# Redesigning a nanobody against a bacterial transcriptional regulator

The target is a metal-dependent transcriptional regulator from a Solirubrobacterales bacterium.

Target sequence: MDTKPKSPEEADELAGRPCVEMSEGVARYLMALFDLGQGGEPPTQARLARELDVSQPSALQMVRRMREMDLIREENLGLTPAGMSAALVLTSRRTAATDLTSEVLGLDPDEARAEAEHLASSATPAFGRRLVAWCKSRS

Starting nanobody, numbered sequentially along the chain: QLQLVESGGGLVQAGGSLRLSCTASGSTFTMGWFRQGPGKEREFVASISYSGDSTYYVDSVKGRFTISRDNAKNTLYLQMNSLKSEDTAVYYCAAVGKVGGLPYLHWGKGTRVTVSS

Predicted structure:
Amino acid sequence: MDTKPKSPEEADELAGRPCVEMSEGVARYLMALFDLGQGGEPPTQARLARELDVSQPSALQMVRRMREMDLIREENLGLTPAGMSAALVLTSRRTAATDLTSEVLGLDPDEARAEAEHLASSATPAFGRRLVAWCKSRS
Amino acid sequence: QLQLVESGGGLVQAGGSLRLSCTASGSTFTMGWFRQGPGKEREFVASISYSGDSTYYVDSVKGRFTISRDNAKNTLYLQMNSLKSEDTAVYYCAAVGKVGGLPYLHWGKGTRVTVSS
Repeated sequence: MDTKPKSPEEADELAGRPCVEMSEGVARYLMALFDLGQGGEPPTQARLARELDVSQPSALQMVRRMREMDLIREENLGLTPAGMSAALVLTSRRTAATDLTSEVLGLDPDEARAEAEHLASSATPAFGRRLVAWCKSRS
Repeated sequence: QLQLVESGGGLVQAGGSLRLSCTASGSTFTMGWFRQGPGKEREFVASISYSGDSTYYVDSVKGRFTISRDNAKNTLYLQMNSLKSEDTAVYYCAAVGKVGGLPYLHWGKGTRVTVSS
């Protein structure tokens, strides 16, 4: 009796696990910081707040908390090694969640985006790994 | 399908050096190295942005390891100097690359590094 998918299980075993348990809010910030930092420069506070559609005071408060968690650097809004590790896993999960909500489930664009963000940010690591593996195998 | 193939692993004396390579079969964005030692969870080692301008290192390797990339060859490198027994691990290449136009994290199968005393 073989209840395990061959390809997705191999991908899950090799992907590793994030070391950091985090809230849905922290996950959203990590993904945003990763996206904004792809140009080589860390984003500004104002740019981060705009990207997440939150007030600048709210962004400042979350950034302070994430620095206490060693996810954001003290000197700028760059990711630490721990932050980068988590962000890489989360962004892949977000890609898979978006494929599921928009391409598989066919939700309207705004709804698909909202549901994908929520799923990527709140799913357990085990479910996230299986979702990513399944979506990659579809392509 | 993006494939990542590591090479350069092997047995090396403590204090020695080793250079790992990882060749990607297609275009990549952020790339990095992770490792998994005996009885340990997989841990982040280093990453580098597409431009090469942003590099990140876990504290335990900072100053000893250097990550670099050659985008013309689609190849990622990890120069490992002053190796210690605690660096013994399977080293995995990781890269963000597109599948069906969408960016996903991809993993290599790993290359084993053993540091003998």

All structures and binding outcomes here are computed predictions, not measurements.

## Design 1: F29Y and L102R

With F29Y and L102R, the nanobody is a looser predicted binder than the starting design, our initial reference. Binder Phe29, in CDR1, has no stable contact, while Leu102, in CDR3, grazes target Thr95. The variant gains a hydroxyl and a charge but cannot be placed reliably, leaving the cause unclear.

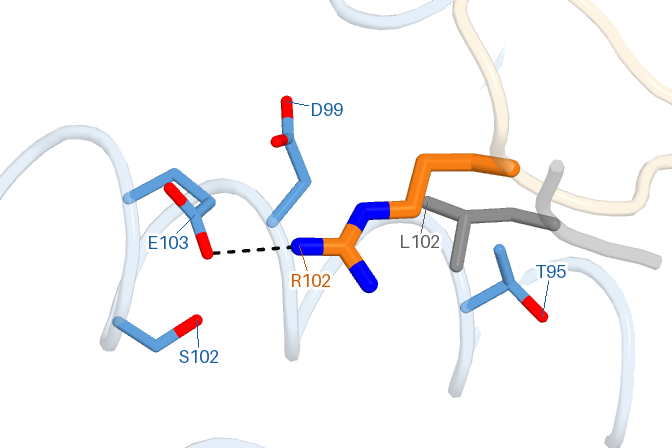
L102R near target Thr95 and Asp99, with the old side chain gray, the new one orange and target residues blue. Throughout, dashed lines are the polar contacts of just the one model drawn; the description keeps to bonds found in a majority of the models.

## Design 2: S54T and L105Y

What S54T and L105Y produce is much weaker predicted binding, with no dependable pose. In the reference, CDR2's Ser54 only brushes target Gly40, whereas CDR3's Leu105 rests against target Leu88 and Ser92. Tyrosine may fit that helical surface poorly.

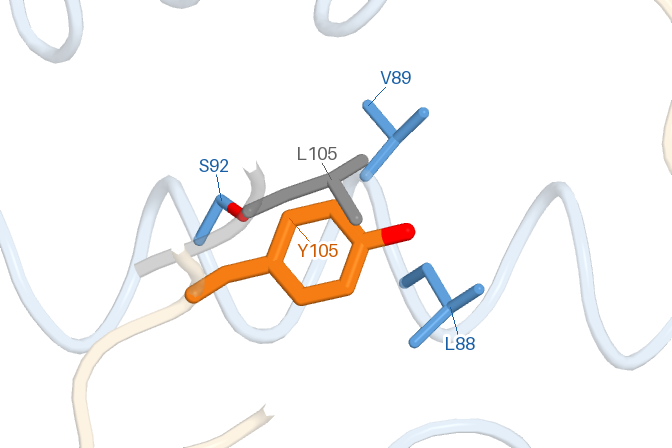
L105Y beside target Leu88, Val89 and Ser92.

## Design 3: L102H and L105W

The L102H/L105W variant is expected to bind far worse. Histidine replaces a leucine that skims target Thr95, and tryptophan replaces the one against target Leu88 and Ser92. The new contacts are uncertain, but losing Leu105's fit is again a plausible cause.

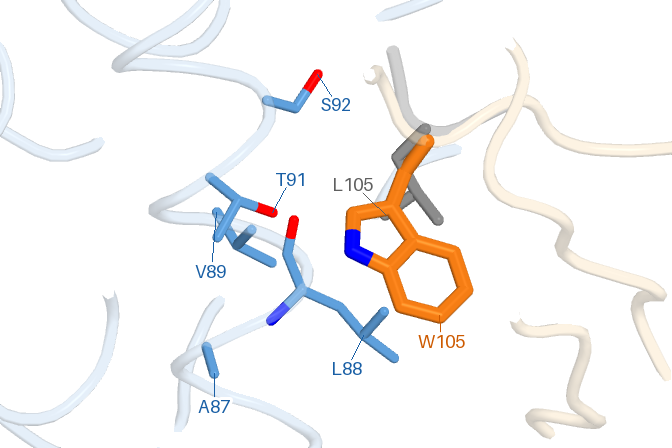
L105W overlaid on the reference pose, near target Leu88, Thr91 and Ser92.

## Design 4: T30I and Y104S

In our computational screen, T30I with Y104S is predicted to weaken binding greatly. Binder Thr30 touches target Phe34 and hydrogen-bonds to target Gln38, while binder Tyr104 leans on target Thr95. Isoleucine lacks the hydroxyl and serine lacks the ring. Either loss could explain why no clear pose emerges.

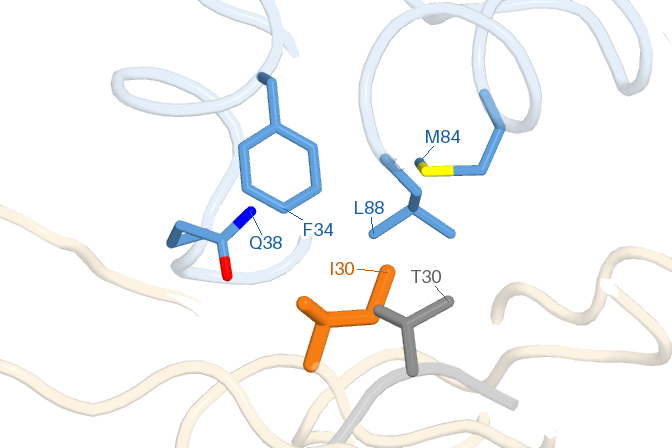
T30I beside target Phe34 and Gln38.

## Design 5: T30A and S47K

With T30A and S47K, predicted binding goes down sharply, and the pose is unresolved. Alanine removes the hydroxyl near target Gln38. Lysine puts a long, charged chain where framework Ser47 grazes target Met84, a hydrophobic neighbor unlikely to suit it.

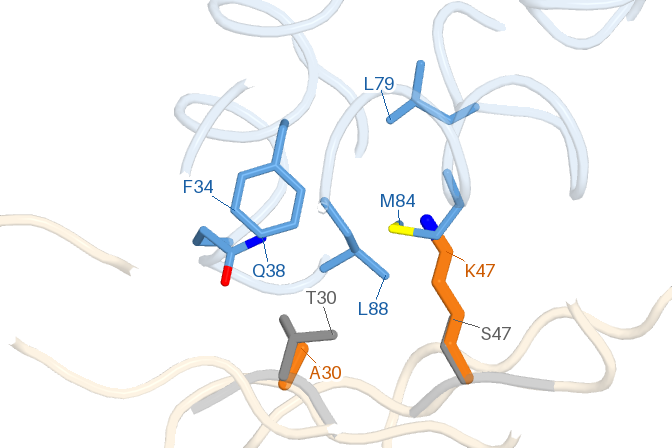
T30A and S47K overlaid on the reference pose, near target Phe34, Gln38 and Met84.

## Design 6: T30H and L105Y

T30H and L105Y come next, and the result is a far looser predicted binder that cannot be positioned reliably. Rings replace both the threonine bonded to target Gln38 and the leucine against target Leu88 and Ser92. Either might crowd the interface.

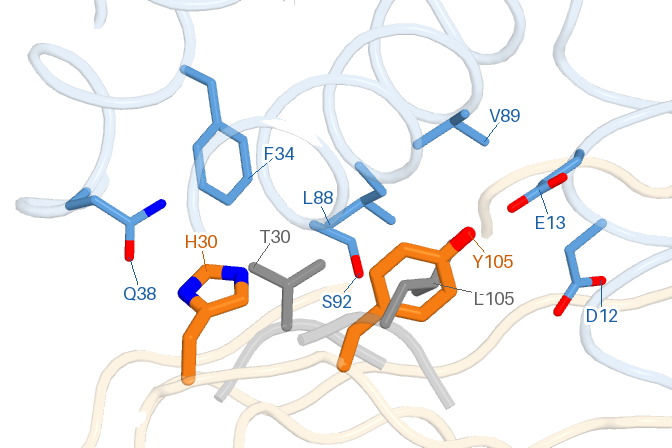
L105Y and T30H with target Phe34, Gln38, Leu88 and Ser92.

## Design 7: G100S, P103L and Y104T

What G100S, P103L and Y104T produce is much tighter predicted binding. All three CDR3 replacements carry forward into the new reference.

The pose shifts. Where Pro103 made a backbone hydrogen bond to target Thr95, Leu103 makes one to target Arg94 and lies against target Asp35 and Gln38. Thr104 keeps tyrosine's contact with target Thr95, and Ser100 brushes target Arg113, where glycine had no steady partner. Binder Leu102 and Trp107 gain contacts with target Thr98 and Ser92, respectively. Removing proline's constraint may let the loop settle better, though no single replacement can be credited.

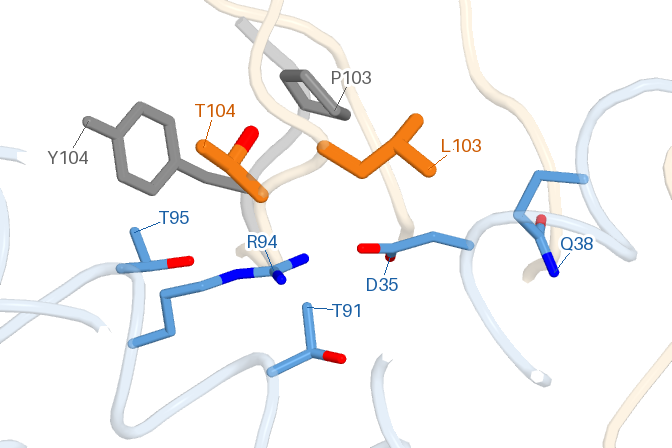
P103L and Y104T near target Asp35, Gln38, Arg94 and Thr95, with the old binder overlaid on the new pose.

## Design 8: F29G and T104R

The F29G/T104R variant is expected to bind worse than the new reference. Glycine gives up most of Phe29's contact with target Gln38. Arg104 still touches target Thr95 and adds a salt bridge to target Asp99. However, binder Leu102 loses its packing against target Arg94 and Thr98, and binder Leu103 loses its backbone bond. These losses seem to outweigh the new charge pair.

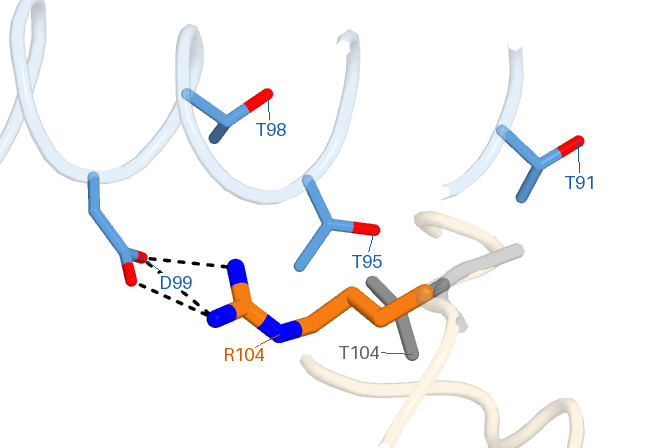
T104R beside target Thr95, Thr98 and Asp99.

## Design 9: Y56G and L105I

Our screen predicts that Y56G with L105I weakens binding greatly. Glycine erases the contact between Tyr56, just after CDR2, and target Met84. Ile105 still meets target Leu88 and Thr91 but lacks leucine's contact with target Ser92 and its backbone bond to target Thr95. The pose shifts, and binder Trp107 also loses Ser92. Branching nearer the backbone may be a poor fit here.

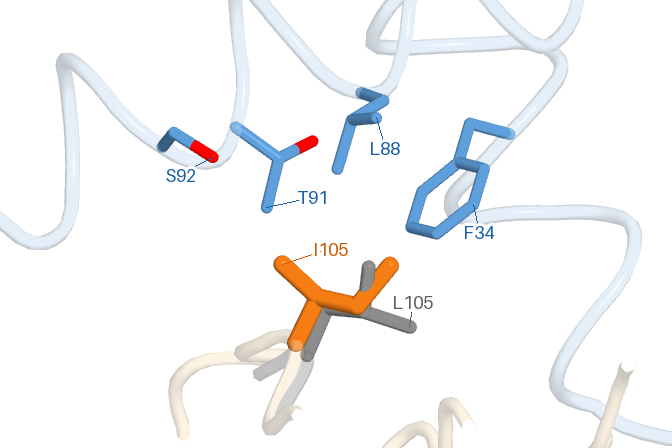
L105I near target Leu88, Thr91 and Ser92, with the old binder overlaid on the new pose.

## Design 10: V96Q and L105T

With V96Q and L105T, modelled binding drops steeply, leaving no trustworthy pose. In the reference, binder Val96 meets target Phe34, and binder Leu105 spans target Leu88, Thr91 and Ser92. Making both positions more polar probably sacrifices hydrophobic packing.

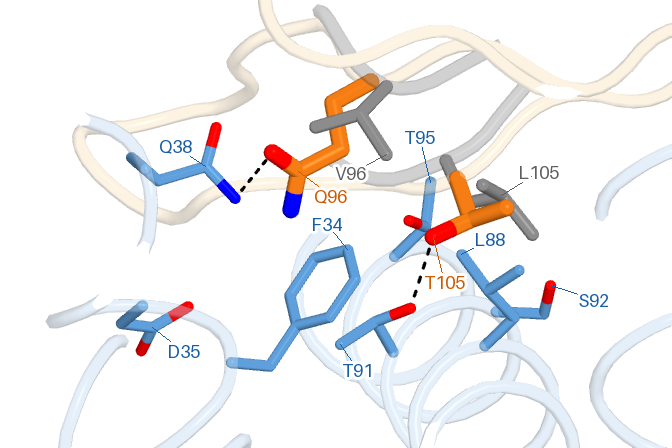
L105T and V96Q with target Phe34, Leu88, Thr91 and Ser92.

## Design 11: S47V, Y56A and L103V

Together, S47V, Y56A and L103V give a far looser predicted binder. Val47 presses on target Met84 and Leu88, which serine only grazed. Val103 keeps leucine's contacts and adds target Phe34, while Ala56 touches target Pro81 instead of Met84. The contacts do not readily explain so large a drop, although losing the Tyr56 ring is a candidate.

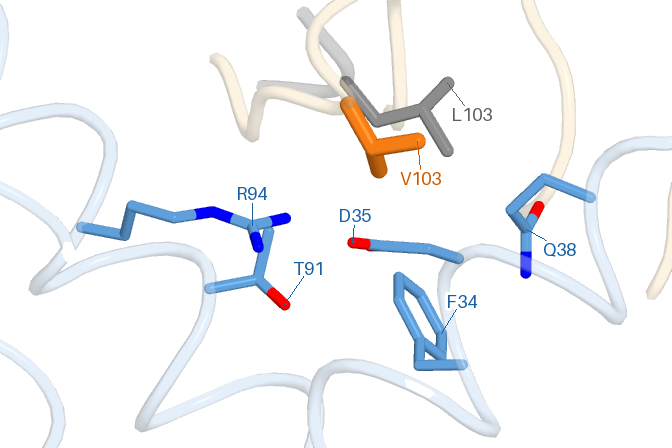
L103V beside target Phe34, Asp35, Gln38 and Arg94.

## Design 12: S47T and L105K

What S47T and L105K produce is much weaker computed binding, without a settled pose. Threonine adds only a methyl group near target Met84 and Leu88. Lysine brings a charge to leucine's place against target Leu88, Thr91 and Ser92, where burying it would probably be costly.

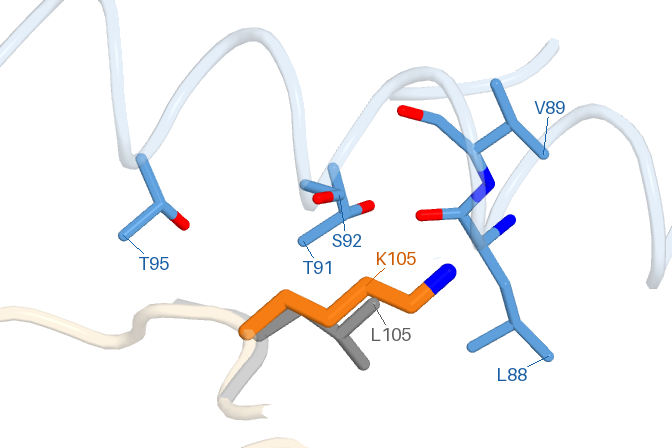
L105K overlaid on the reference pose, near target Leu88, Thr91 and Ser92.

## Design 13: F29T and L105S

The F29T/L105S variant is expected to bind far worse. Small polar residues replace the ring against target Gln38 and the leucine against target Leu88. The new arrangement is uncertain, but lost nonpolar surface is a reasonable explanation.

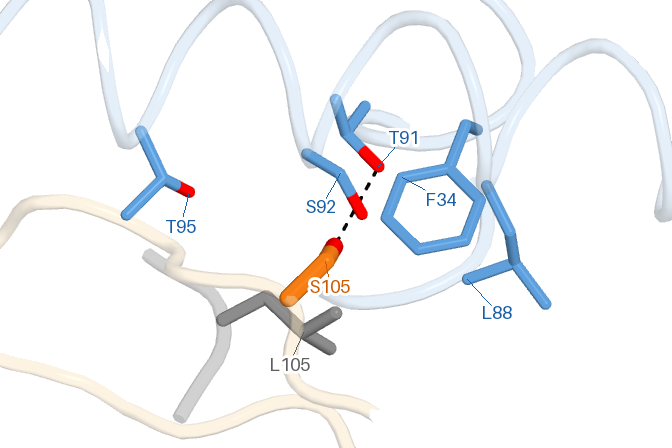
L105S beside target Leu88, Thr91 and Ser92.

## Design 14: S54E and L102R

In our screen, S54E with L102R is predicted to strengthen binding, and both carry forward into the reference. Binder position 54 has no stable contact before or after. Leu102 lay against target Arg94, Thr98 and Arg113. Arg102 stays against both arginines, despite their like charge, and forms a salt bridge with target Glu117.

That bridge may offset the repulsion, though S54E could also contribute. L102R appeared in the weaker design 1 too, so the remodelled loop or the accompanying replacement may matter.

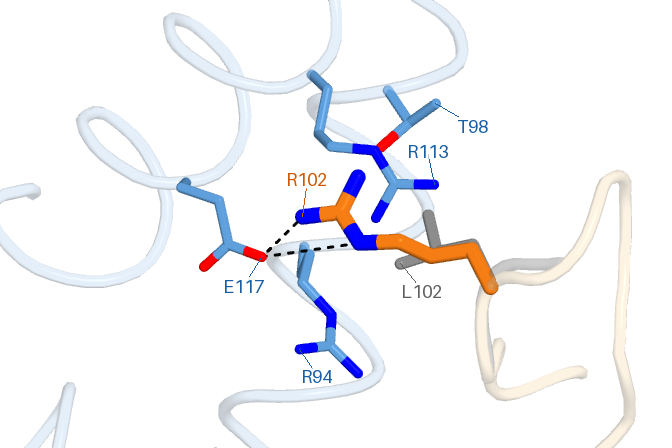
L102R among target Arg94, Thr98, Arg113 and Glu117.

## Design 15: R102L and T104R

With R102L and T104R, predicted binding roughly stays put, so the reference stands. Leu102 touches target Arg113 but gives up the bridge to target Glu117. Arg104 retains the contact with target Thr95 and bridges to target Asp99. One charge pair may compensate for the other.

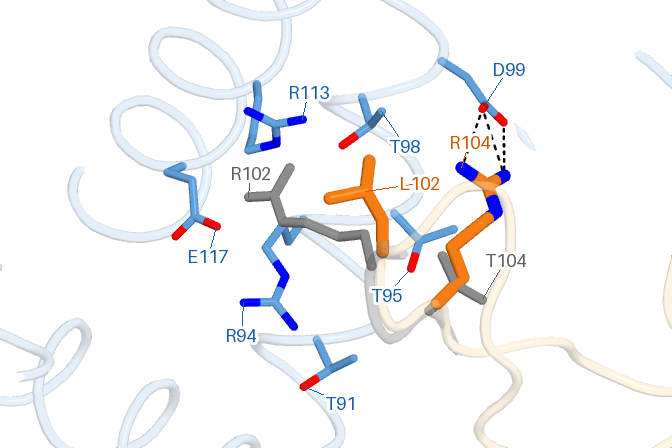
R102L and T104R with target Thr95, Asp99, Arg113 and Glu117.

## Design 16: L103H and T104L

L103H and T104L yield about as tight a predicted binder as the reference, and neither is kept. His103 preserves leucine's contacts and adds a hydrogen bond to target Asp35. Leu104 reaches target Arg94 as well as Thr95. These extra contacts bring no evident gain.

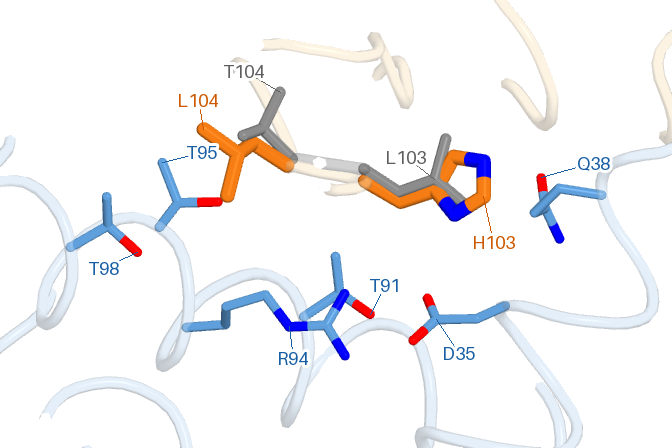
L103H and T104L near target Asp35, Gln38, Arg94 and Thr95.

## What the predictions favor

Design 14 is the best overall and is predicted to bind far better than the start. It carries S54E, G100S, L102R, P103L and Y104T.

Final sequence: QLQLVESGGGLVQAGGSLRLSCTASGSTFTMGWFRQGPGKEREFVASISYSGDETYYVDSVKGRFTISRDNAKNTLYLQMNSLKSEDTAVYYCAAVGKVSGRLTLHWGKGTRVTVSS

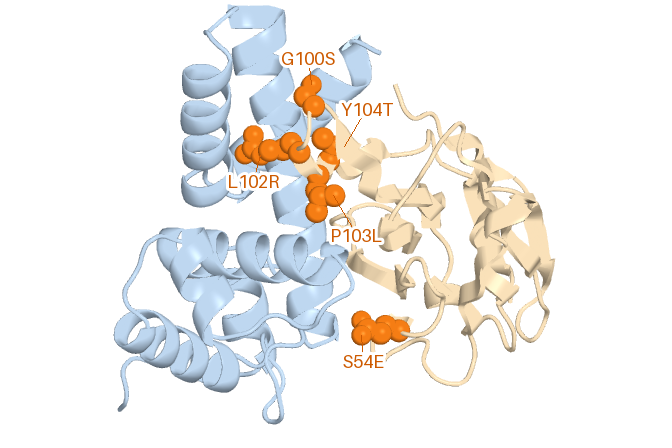
The final complex, with the target pale blue, the binder pale orange and side chains changed from the start as orange spheres.

The predictions favor hydrophobic cover for the target helix running through Met84, Leu88 and Ser92, supplied by binder Phe34, Phe44, Tyr56, Leu105 and Trp107. Nearby, binder Val96 meets target Phe34, while the binder's aromatic Phe29 and hydrogen-bonding Thr30 engage target Gln38.

In CDR3, they favor leucine at 103, with its backbone bond to target Arg94, and threonine at 104, although histidine and leucine together do about as well. Binder Arg102 and Glu41 provide salt bridges to target Glu117 and Arg129, respectively.

They disfavor replacing binder Leu105 or Thr30, or shrinking Tyr56. Every such design has much weaker predicted binding, although each also carries another replacement. New salt bridges appear worthwhile only when the surrounding packing and backbone bonds largely survive.